# Antibody Fv mutations against a Micromonospora acyl carrier protein

The target was an acyl carrier protein from Micromonospora: MTDNTRWPPGFEALLRRYLTIDEGAELTPEMALAEHGLDSMATVSLLLDLESEYAVTIPDDRLMDFVTTDVGGLWKMLADAGATPSVARDGGGMSR

The starting heavy (HC) and light (LC) chains, each numbered sequentially, were: VH: EVQLVESGGGLVQPGGSLRLSCAASGFTSSDIPMHWVRQAPGKGLEWVAYINTGADYTSYADSVKGRFTISADTSKNTAYLQMNSLRAEDTAVYYCARPSGGSVSKFLAAYWGQGTLVTVSS VL: DIQMTQSPSSLSASVGDRVTITCRASQSIRSALAWYQQKPGKAPKLLIYSASNLESGVPSRFSGSGSGTDFTLTISSLQPEDFATYYCQQYLVPPFTFGQGTKVEIK

The predicted pose of the binder on its target:
């Protein structure tokens, strides 16, 4: 629900680099990723950036969900994989 | 026993149409994740299209967009490839393929049929 | 589209040789890489999935390695039945492109 779509500001900023969103529009949880300008290379870049940013891996059996989801579903998928609103923990644990 | 059987190939003139079928048996899911992959004589493999009815999802190679349509009938465990506006370069053996399920990706082409030949020639 | 480039396009080797085929993706595909074997007149057969996992029933002389953009299929001791063409395919995102193939010929 809308109260449970609390993604961090960094998530929204990252998505706006990839999505085509109408001028002045708010990012809403119901926006489908596939309808907002992603080609296959951009889709992979988005996946990798999100995994790097939140130090998580989307399981292979969820990749179909990744390509079909909306913004809220994407955040839920990351959270289910272990993502938290905090992107860095004491500087040491992220892949380099 | 898992089995995929393609049918519907044949000889057709340029600009013509054909409908391929891929009948699946030995699978327990009503979901139909299915690829079509083609191979022109003496050439490599070319991915053509994908459907997953459970996800309401289809995708096509650029070379066939607008001309080919993938569909499925879950009650018959059968996927279809409707091929319109056929060209000589569409001449190939057409395979259907699908994932095995479990924890691997629903995009993996684990099981393959033996193929059906489509020849587009005047 | 993610381009998949195999090397070499063909090779000849003797029974017992170690054979290595490489596949390079134009962009990271993580480990979503499959290897297939195709013998003349037959459908492709899955050998390796997720870059390194051996499909059930495939002989243990086949192995895969790599992640990201660079992947390798290895046949540790080539057998006469390994005469075939080998393909890689990325299955991370559509279009699910194949490499152009590597034909392995037995001397």
């Amino acid at each position: 629900m809308t109260d449970n779509t609390r993604w961090p500001p960094g998530f929204e900023a990252l998505l706006r680099r990839y999505l085509t969103i109408d001028e002045g529009a708010e990012l809403t949880p119901e926006m489908a990723l596939a309808e907002h300008g992603l080609d296959s290379m951009a889709t992979v870049s988005l996946l990798l950036d999100l995994e790097s940013e939140y130090a998580v891996t989307i399981p292979d059996d969820r990749l179909m969900d990744f390509v079909t989801t909306d913004v809220g579903g994407l955040w839920k998928m990351l959270a289910d994989a272990g993502a938290t609103p905090s992107v860095a923990r004491d500087g040491g644990g992220m892949s380099r | 026993e898992v089995q995929l059987v393609e049918s519907g190939g044949g000889l057709v003139q340029p600009g013509g149409s054909l409908r391929l079928s891929c009948a699946a048996s030995g699978f327990t899911s009503s979901d139909i994740p299915m690829h079509w992959v083609r191979q022109a004589p003496g050439k490599g493999l070319e991915w053509v299209a994908y459907i997953n009815t459970g996800a309401d999802y289809t995708s096509y190679a650029d070379s066939v967009k607008g001309r080919f349509t993938i569909s499925a009938d879950t009650s018959k465990n059968t996927a279809y490839l409707q091929m319109n506006s056929l060209r000589a370069e569409d001449t190939a053996v057409y395979y259907c393929a699908r994932p095995s399920g479990g924890s691997v990706s629903k995009f993996l082409a684990a099981y393959w049929g033996q193929g059906t030949l489509v020849t587009v020639s005047s | 589209d993610i381009q998949m480039t195999q090397s070499p396009s063909s090779l000849s080797a003797s029974v017992g040789d170690r054979v290595t085929i490489t596949c390079r993706a134009s962009q990271s595909i993580r480990s979503a890489l499959a290897w297939y074997q195709q013998k003349p007149g037959k459908a492709p057969k899955l050998l390796i999935y997720s870059a390194s996992n051996l499909e059930s029933g495939v002989p243990s002389r086949f192995s895969g390695s790599g992640s990201g953009t660079d992947f390798t299929l290895t046949i540790s001791s080539l057998q006469p039945e390994d005469f075939a063409t080998y393909y890689c395919q990325q299955y991370l995102v559509p279009p699910f492109t194949f490499g152009q193939g590597t034909k392995v010929e037995i001397k």

All structures and effects came from computational prediction, and none was measured.

## Round 1: LC A32L

The LC A32L variant was predicted to bind about as tightly as the starting design, which was kept. In CDR-L1, alanine had made no steady contact, whereas leucine reached target Asp60 and Leu63. LC Pro94 also picked up target Val67, but LC Arg30 lost its packing on target Leu47 and Glu51, and HC Ala55 left target Met64. Gains and losses may have cancelled.

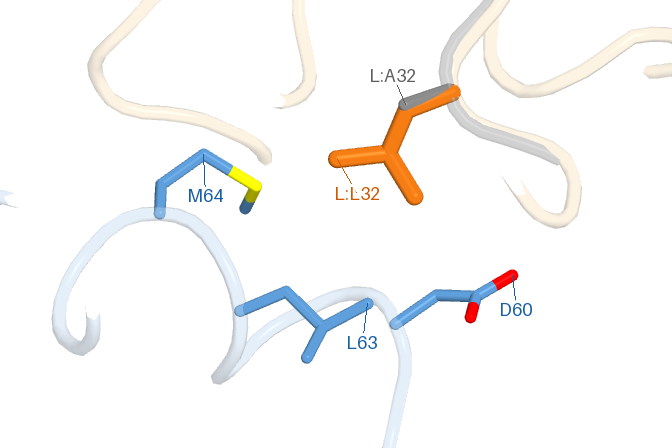
LC A32L near target Asp60, Leu63 and Met64, with the old binder overlaid on the new pose (old side chain gray, new orange, target blue). The close-ups each come from a single predicted structure, whose polar contacts are dashed; the text goes by what most predictions agree on, which may be fewer bonds.

## Round 2: HC P99A and LC A32V

Together, HC P99A and LC A32V came out roughly level with the starting design in the prediction, and neither was retained. Neither proline nor alanine at HC 99, in CDR-H3, steadily touched the target. The valine added a hydrophobic contact with target Leu63, without evident benefit to the pair.

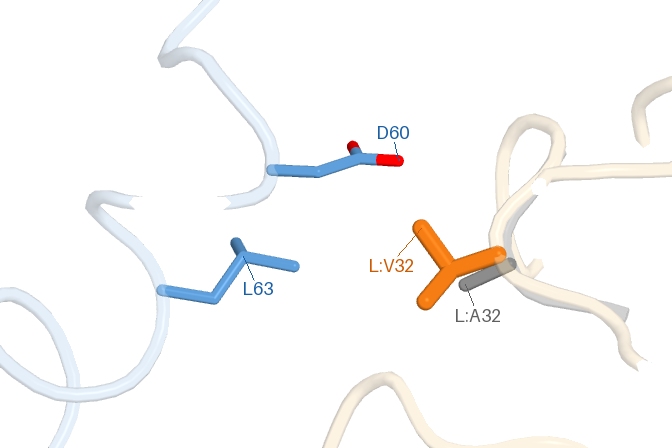
LC A32V beside target Asp60 and Leu63.

## Round 3: LC L92I

With LC L92I, predicted affinity rose, making this the best design so far. Like leucine, the CDR-L3 isoleucine lay against target Val44, Leu47 and Leu63, while LC Gln27 lost its contact with target Val44. The contacts did not explain the gain, though a beta-branched side chain may have fitted this hydrophobic patch better.

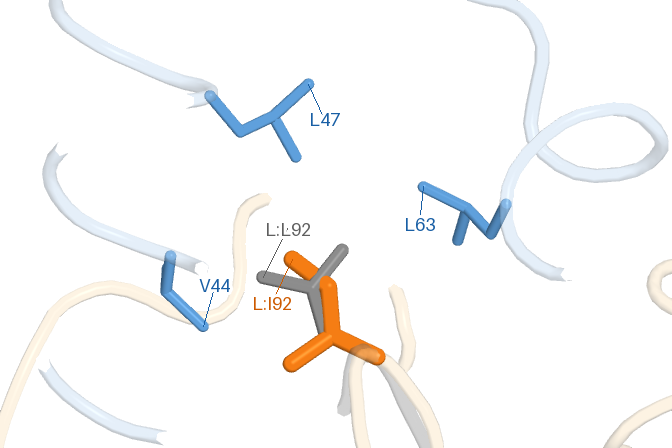
LC L92I with target Val44, Leu47 and Leu63.

## Round 4: HC F107K

The HC F107K variant was predicted to bind far less tightly than the best design so far and was dropped. The CDR-H3 phenylalanine had covered target Leu63, Met64 and Val67; with lysine, the complex could not be modelled reliably. A charge was probably a poor substitute for a ring on so greasy a surface.

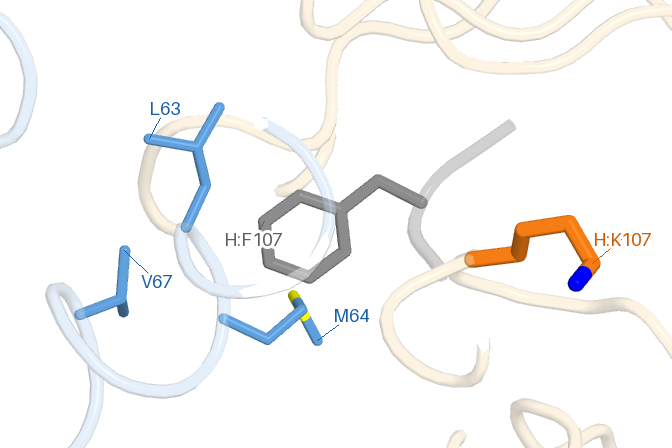
HC F107K with target Leu63, Met64 and Val67.

## Round 5: LC S28G

LC S28G came out behind the best design so far in the prediction and was set aside. Serine and glycine alike only grazed target Val44 and Leu48, and neighbouring LC Gln27 actually gained a hydrogen bond to target Ser45. Nothing in these contacts accounted for the decline.

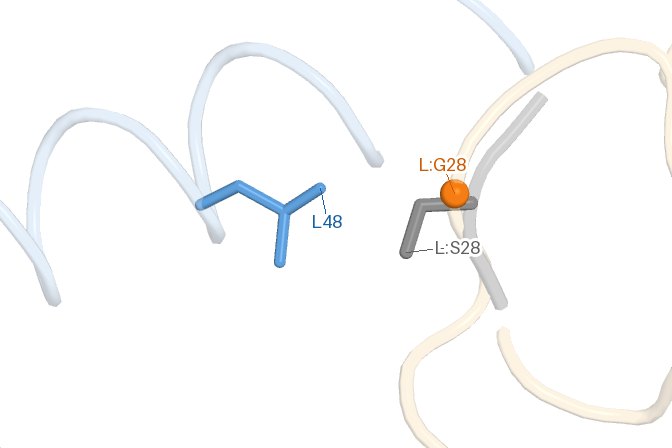
LC S28G near target Leu48.

## Round 6: LC V93S

Once LC V93S was in the sequence, predicted affinity fell sharply, so valine stayed. It had rested against target Ser40 and Val44 from CDR-L3, and the serine variant had no dependable docked structure. A small polar side chain presumably could not replace that nonpolar packing.

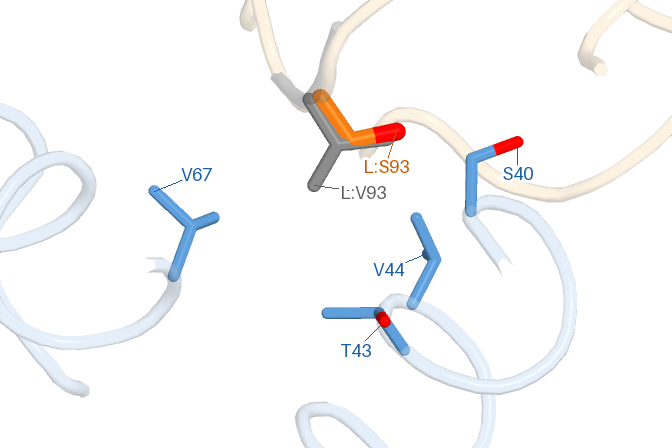
LC V93S overlaid on the earlier design's pose, with target Ser40, Thr43, Val44 and Val67.

## Round 7: LC Y91F

The LC Y91F complex was predicted to be much weaker than the best design so far and was discarded. Either CDR-L3 ring only brushed target Leu63. Elsewhere, LC Gln27 regained target Val44, but HC Ala55 and HC Ser105 lost target Met64 and Asp60, respectively. The tyrosine hydroxyl may therefore have supported the arrangement of the antibody's own loops.

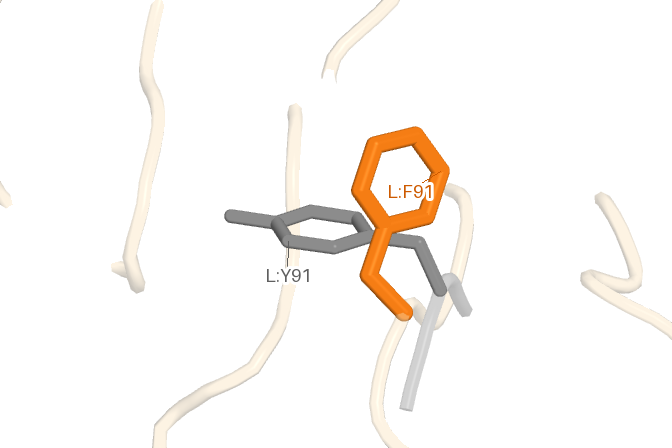
LC Y91F, with no target residue close enough to draw.

## Round 8: LC R30P

LC R30P finished far behind the best design so far in the prediction and was rejected. The CDR-L1 arginine had formed salt bridges with target Glu51 and Asp60, hydrogen-bonded to the target Ile58 backbone, and lain along target Leu47 and Leu48. Proline offered neither charge nor hydrogen-bond donors and may also have distorted the loop; the variant could not be placed with confidence.

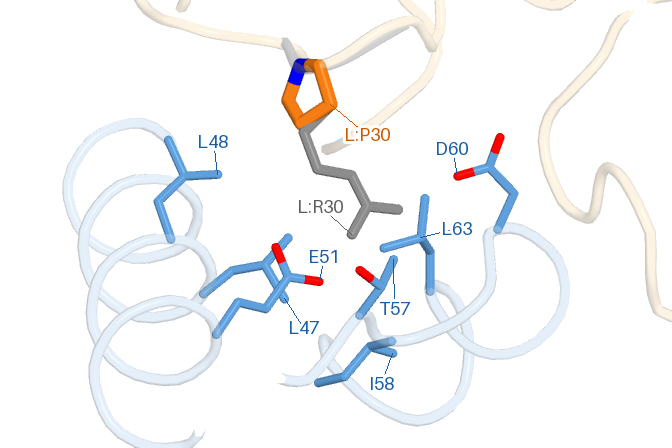
LC R30P overlaid on the earlier design's pose, with target Leu47, Leu48, Glu51, Thr57, Ile58, Asp60 and Leu63.

## Round 9: HC P33Q and LC A32L

With HC P33Q and LC A32L, predicted affinity was higher, and both entered the best design so far. HC 33, in CDR-H1, made no steady target contact before or after, while LC Leu32 again reached target Asp60 and Leu63. HC Lys106 gained a hydrogen bond to the target Asp61 backbone, and HC Phe107 lost target Leu63. LC A32L alone had been about neutral, but that was before LC L92I, so neither mutation could be credited separately.

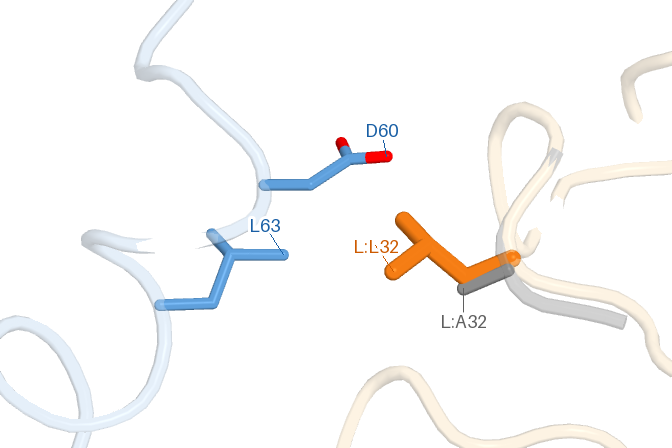
LC A32L beside target Asp60 and Leu63.

## Round 10: LC L32H

The LC L32H variant was predicted to bind far less tightly than the best design so far, so leucine remained. Histidine kept both of leucine's partners and added a hydrogen bond to target Asp60, while HC Phe107 regained target Leu63. However, LC Arg30 lost its salt bridge to that same aspartate. Histidine may have competed with a more valuable charge pair.

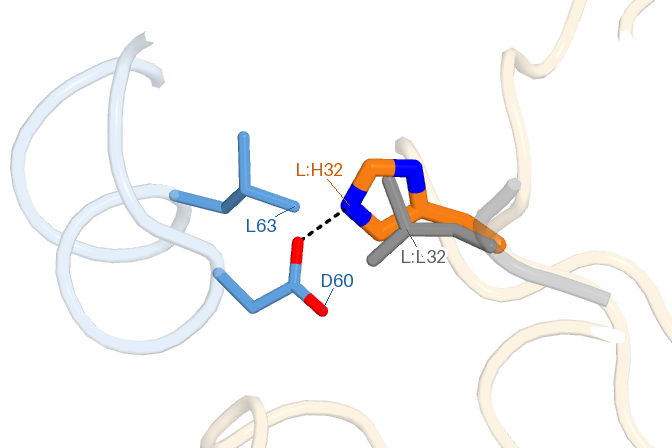
LC L32H beside target Asp60 and Leu63.

## Round 11: LC S28G

On this newer background, LC S28G was computed to be about level with the best design so far and was not adopted. Both residues again only skimmed target Val44 and Leu48, and HC Phe107 recovered target Leu63. The earlier penalty for glycine apparently depended on the surrounding sequence.

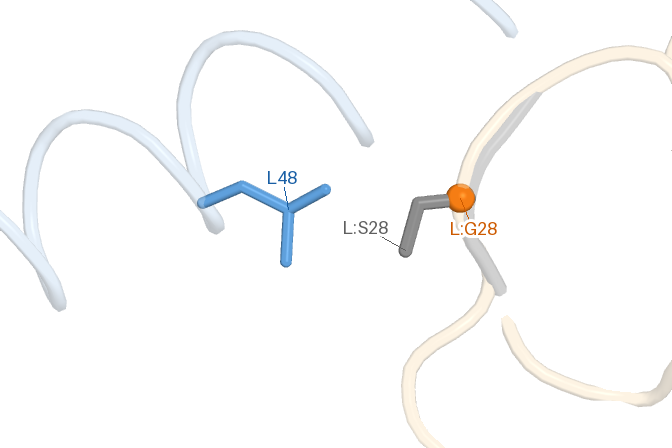
LC S28G near target Leu48.

## Round 12: LC F96A

Once LC F96A was introduced, predicted affinity increased, and the variant became the best design so far. Neither residue at this CDR-L3 position steadily contacted the target, yet HC Phe107 regained target Leu63 and LC Val93 reached target Val67. Removing the bulky ring may have let those side chains settle onto the hydrophobic surface.

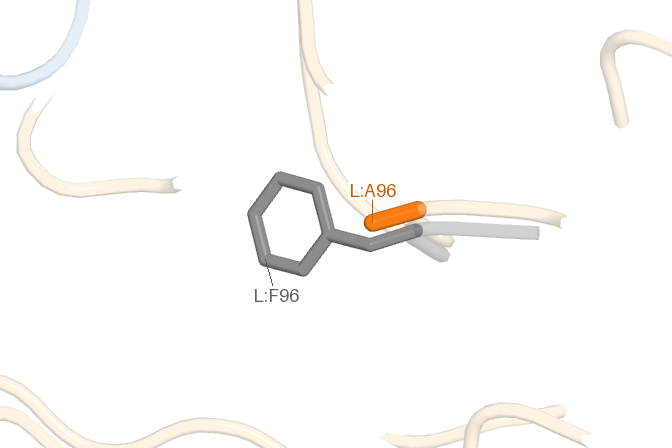
LC F96A, with no target residue near enough to show.

## Round 13: HC S105Y

The HC S105Y complex was predicted to be much weaker than the best design so far and was not kept. Like serine, the CDR-H3 tyrosine touched target Asp60, and HC Val104 gained target Asp61. But HC Phe107 came away from target Leu63 and Val67, and LC Arg30 lost its packing on target Glu51, suggesting that the added bulk displaced important neighbours.

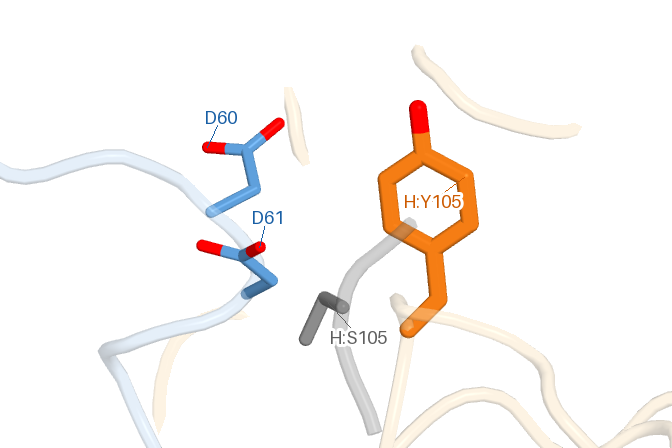
HC S105Y with target Asp60 and Asp61.

## Round 14: HC S105K

HC S105K came out far behind the best design so far in the prediction, and serine stayed. Despite its complementary charge, lysine lost serine's contact with target Asp60. HC Ser103 gained target Asp61, but HC Phe107 left target Val67, LC Gln27 lost its hydrogen bond to target Ser45, and LC Arg30 no longer packed against target Glu51. As with tyrosine, size was the likely problem.

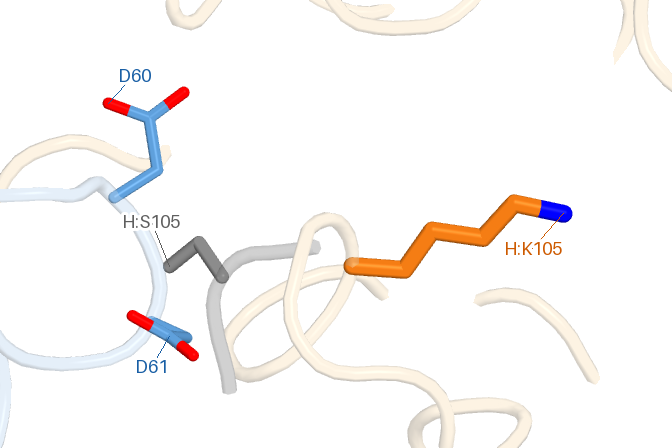
HC S105K with target Asp60 and Asp61.

## Round 15: HC F107I and LC V93Y

With HC F107I and LC V93Y, predicted affinity was lower, and neither was carried forward. Isoleucine held target Met64 but lost phenylalanine's reach to target Leu63 and Val67. Tyrosine kept valine's partners and added target Thr43. HC Asn52 and HC Ala55 also left target Met64, and HC Ser105 left target Asp60. Thinner coverage of that helix may explain the result, but the mutations were not tested separately.

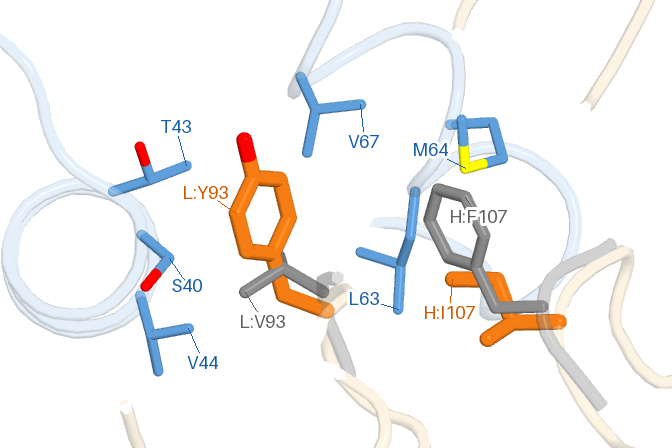
LC V93Y and HC F107I with target Ser40, Thr43, Val44, Leu63, Met64 and Val67.

## The final design

The best design overall came from round 12 and carried HC P33Q with LC A32L, L92I and F96A. Its interface was modelled confidently, and it was predicted to bind far better than the start.

Final sequences: VH: EVQLVESGGGLVQPGGSLRLSCAASGFTSSDIQMHWVRQAPGKGLEWVAYINTGADYTSYADSVKGRFTISADTSKNTAYLQMNSLRAEDTAVYYCARPSGGSVSKFLAAYWGQGTLVTVSS VL: DIQMTQSPSSLSASVGDRVTITCRASQSIRSLLAWYQQKPGKAPKLLIYSASNLESGVPSRFSGSGSGTDFTLTISSLQPEDFATYYCQQYIVPPATFGQGTKVEIK

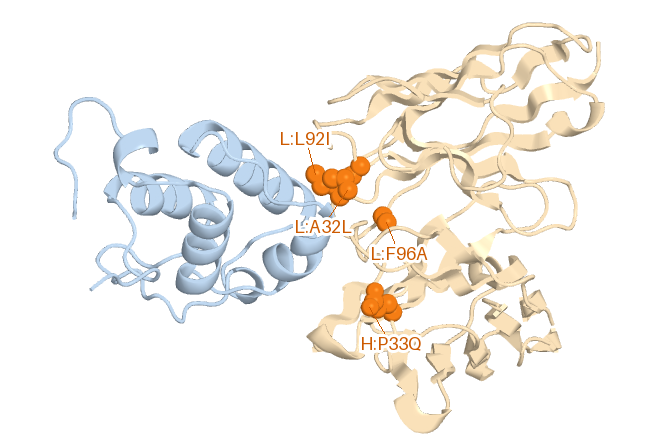
The final complex, with the target pale blue, the binder pale orange and side chains differing from the start as orange spheres.

## What the target wanted

The predictions favored hydrophobic coverage of two helical patches. Target Leu63, Met64 and Val67 suited the aromatic HC Phe107, with HC Tyr50 and HC Tyr57 also against Met64, and LC Leu32 against Leu63. Around target Val44, branched aliphatic residues did well: LC Ile92 and LC Val93.

The favored polar arrangement had LC Arg30 bridging target Glu51 and Asp60, while LC Gln27 hydrogen-bonded to target Ser45 and the Met41 backbone. Behind the contact surface, the predictions preferred tyrosine at LC 91 and alanine over phenylalanine at LC 96.

They disfavored lysine at HC 107, serine at LC 93, large side chains at HC 105, and mutations that broke the arginine's salt bridges, even when a new hydrogen bond came in exchange.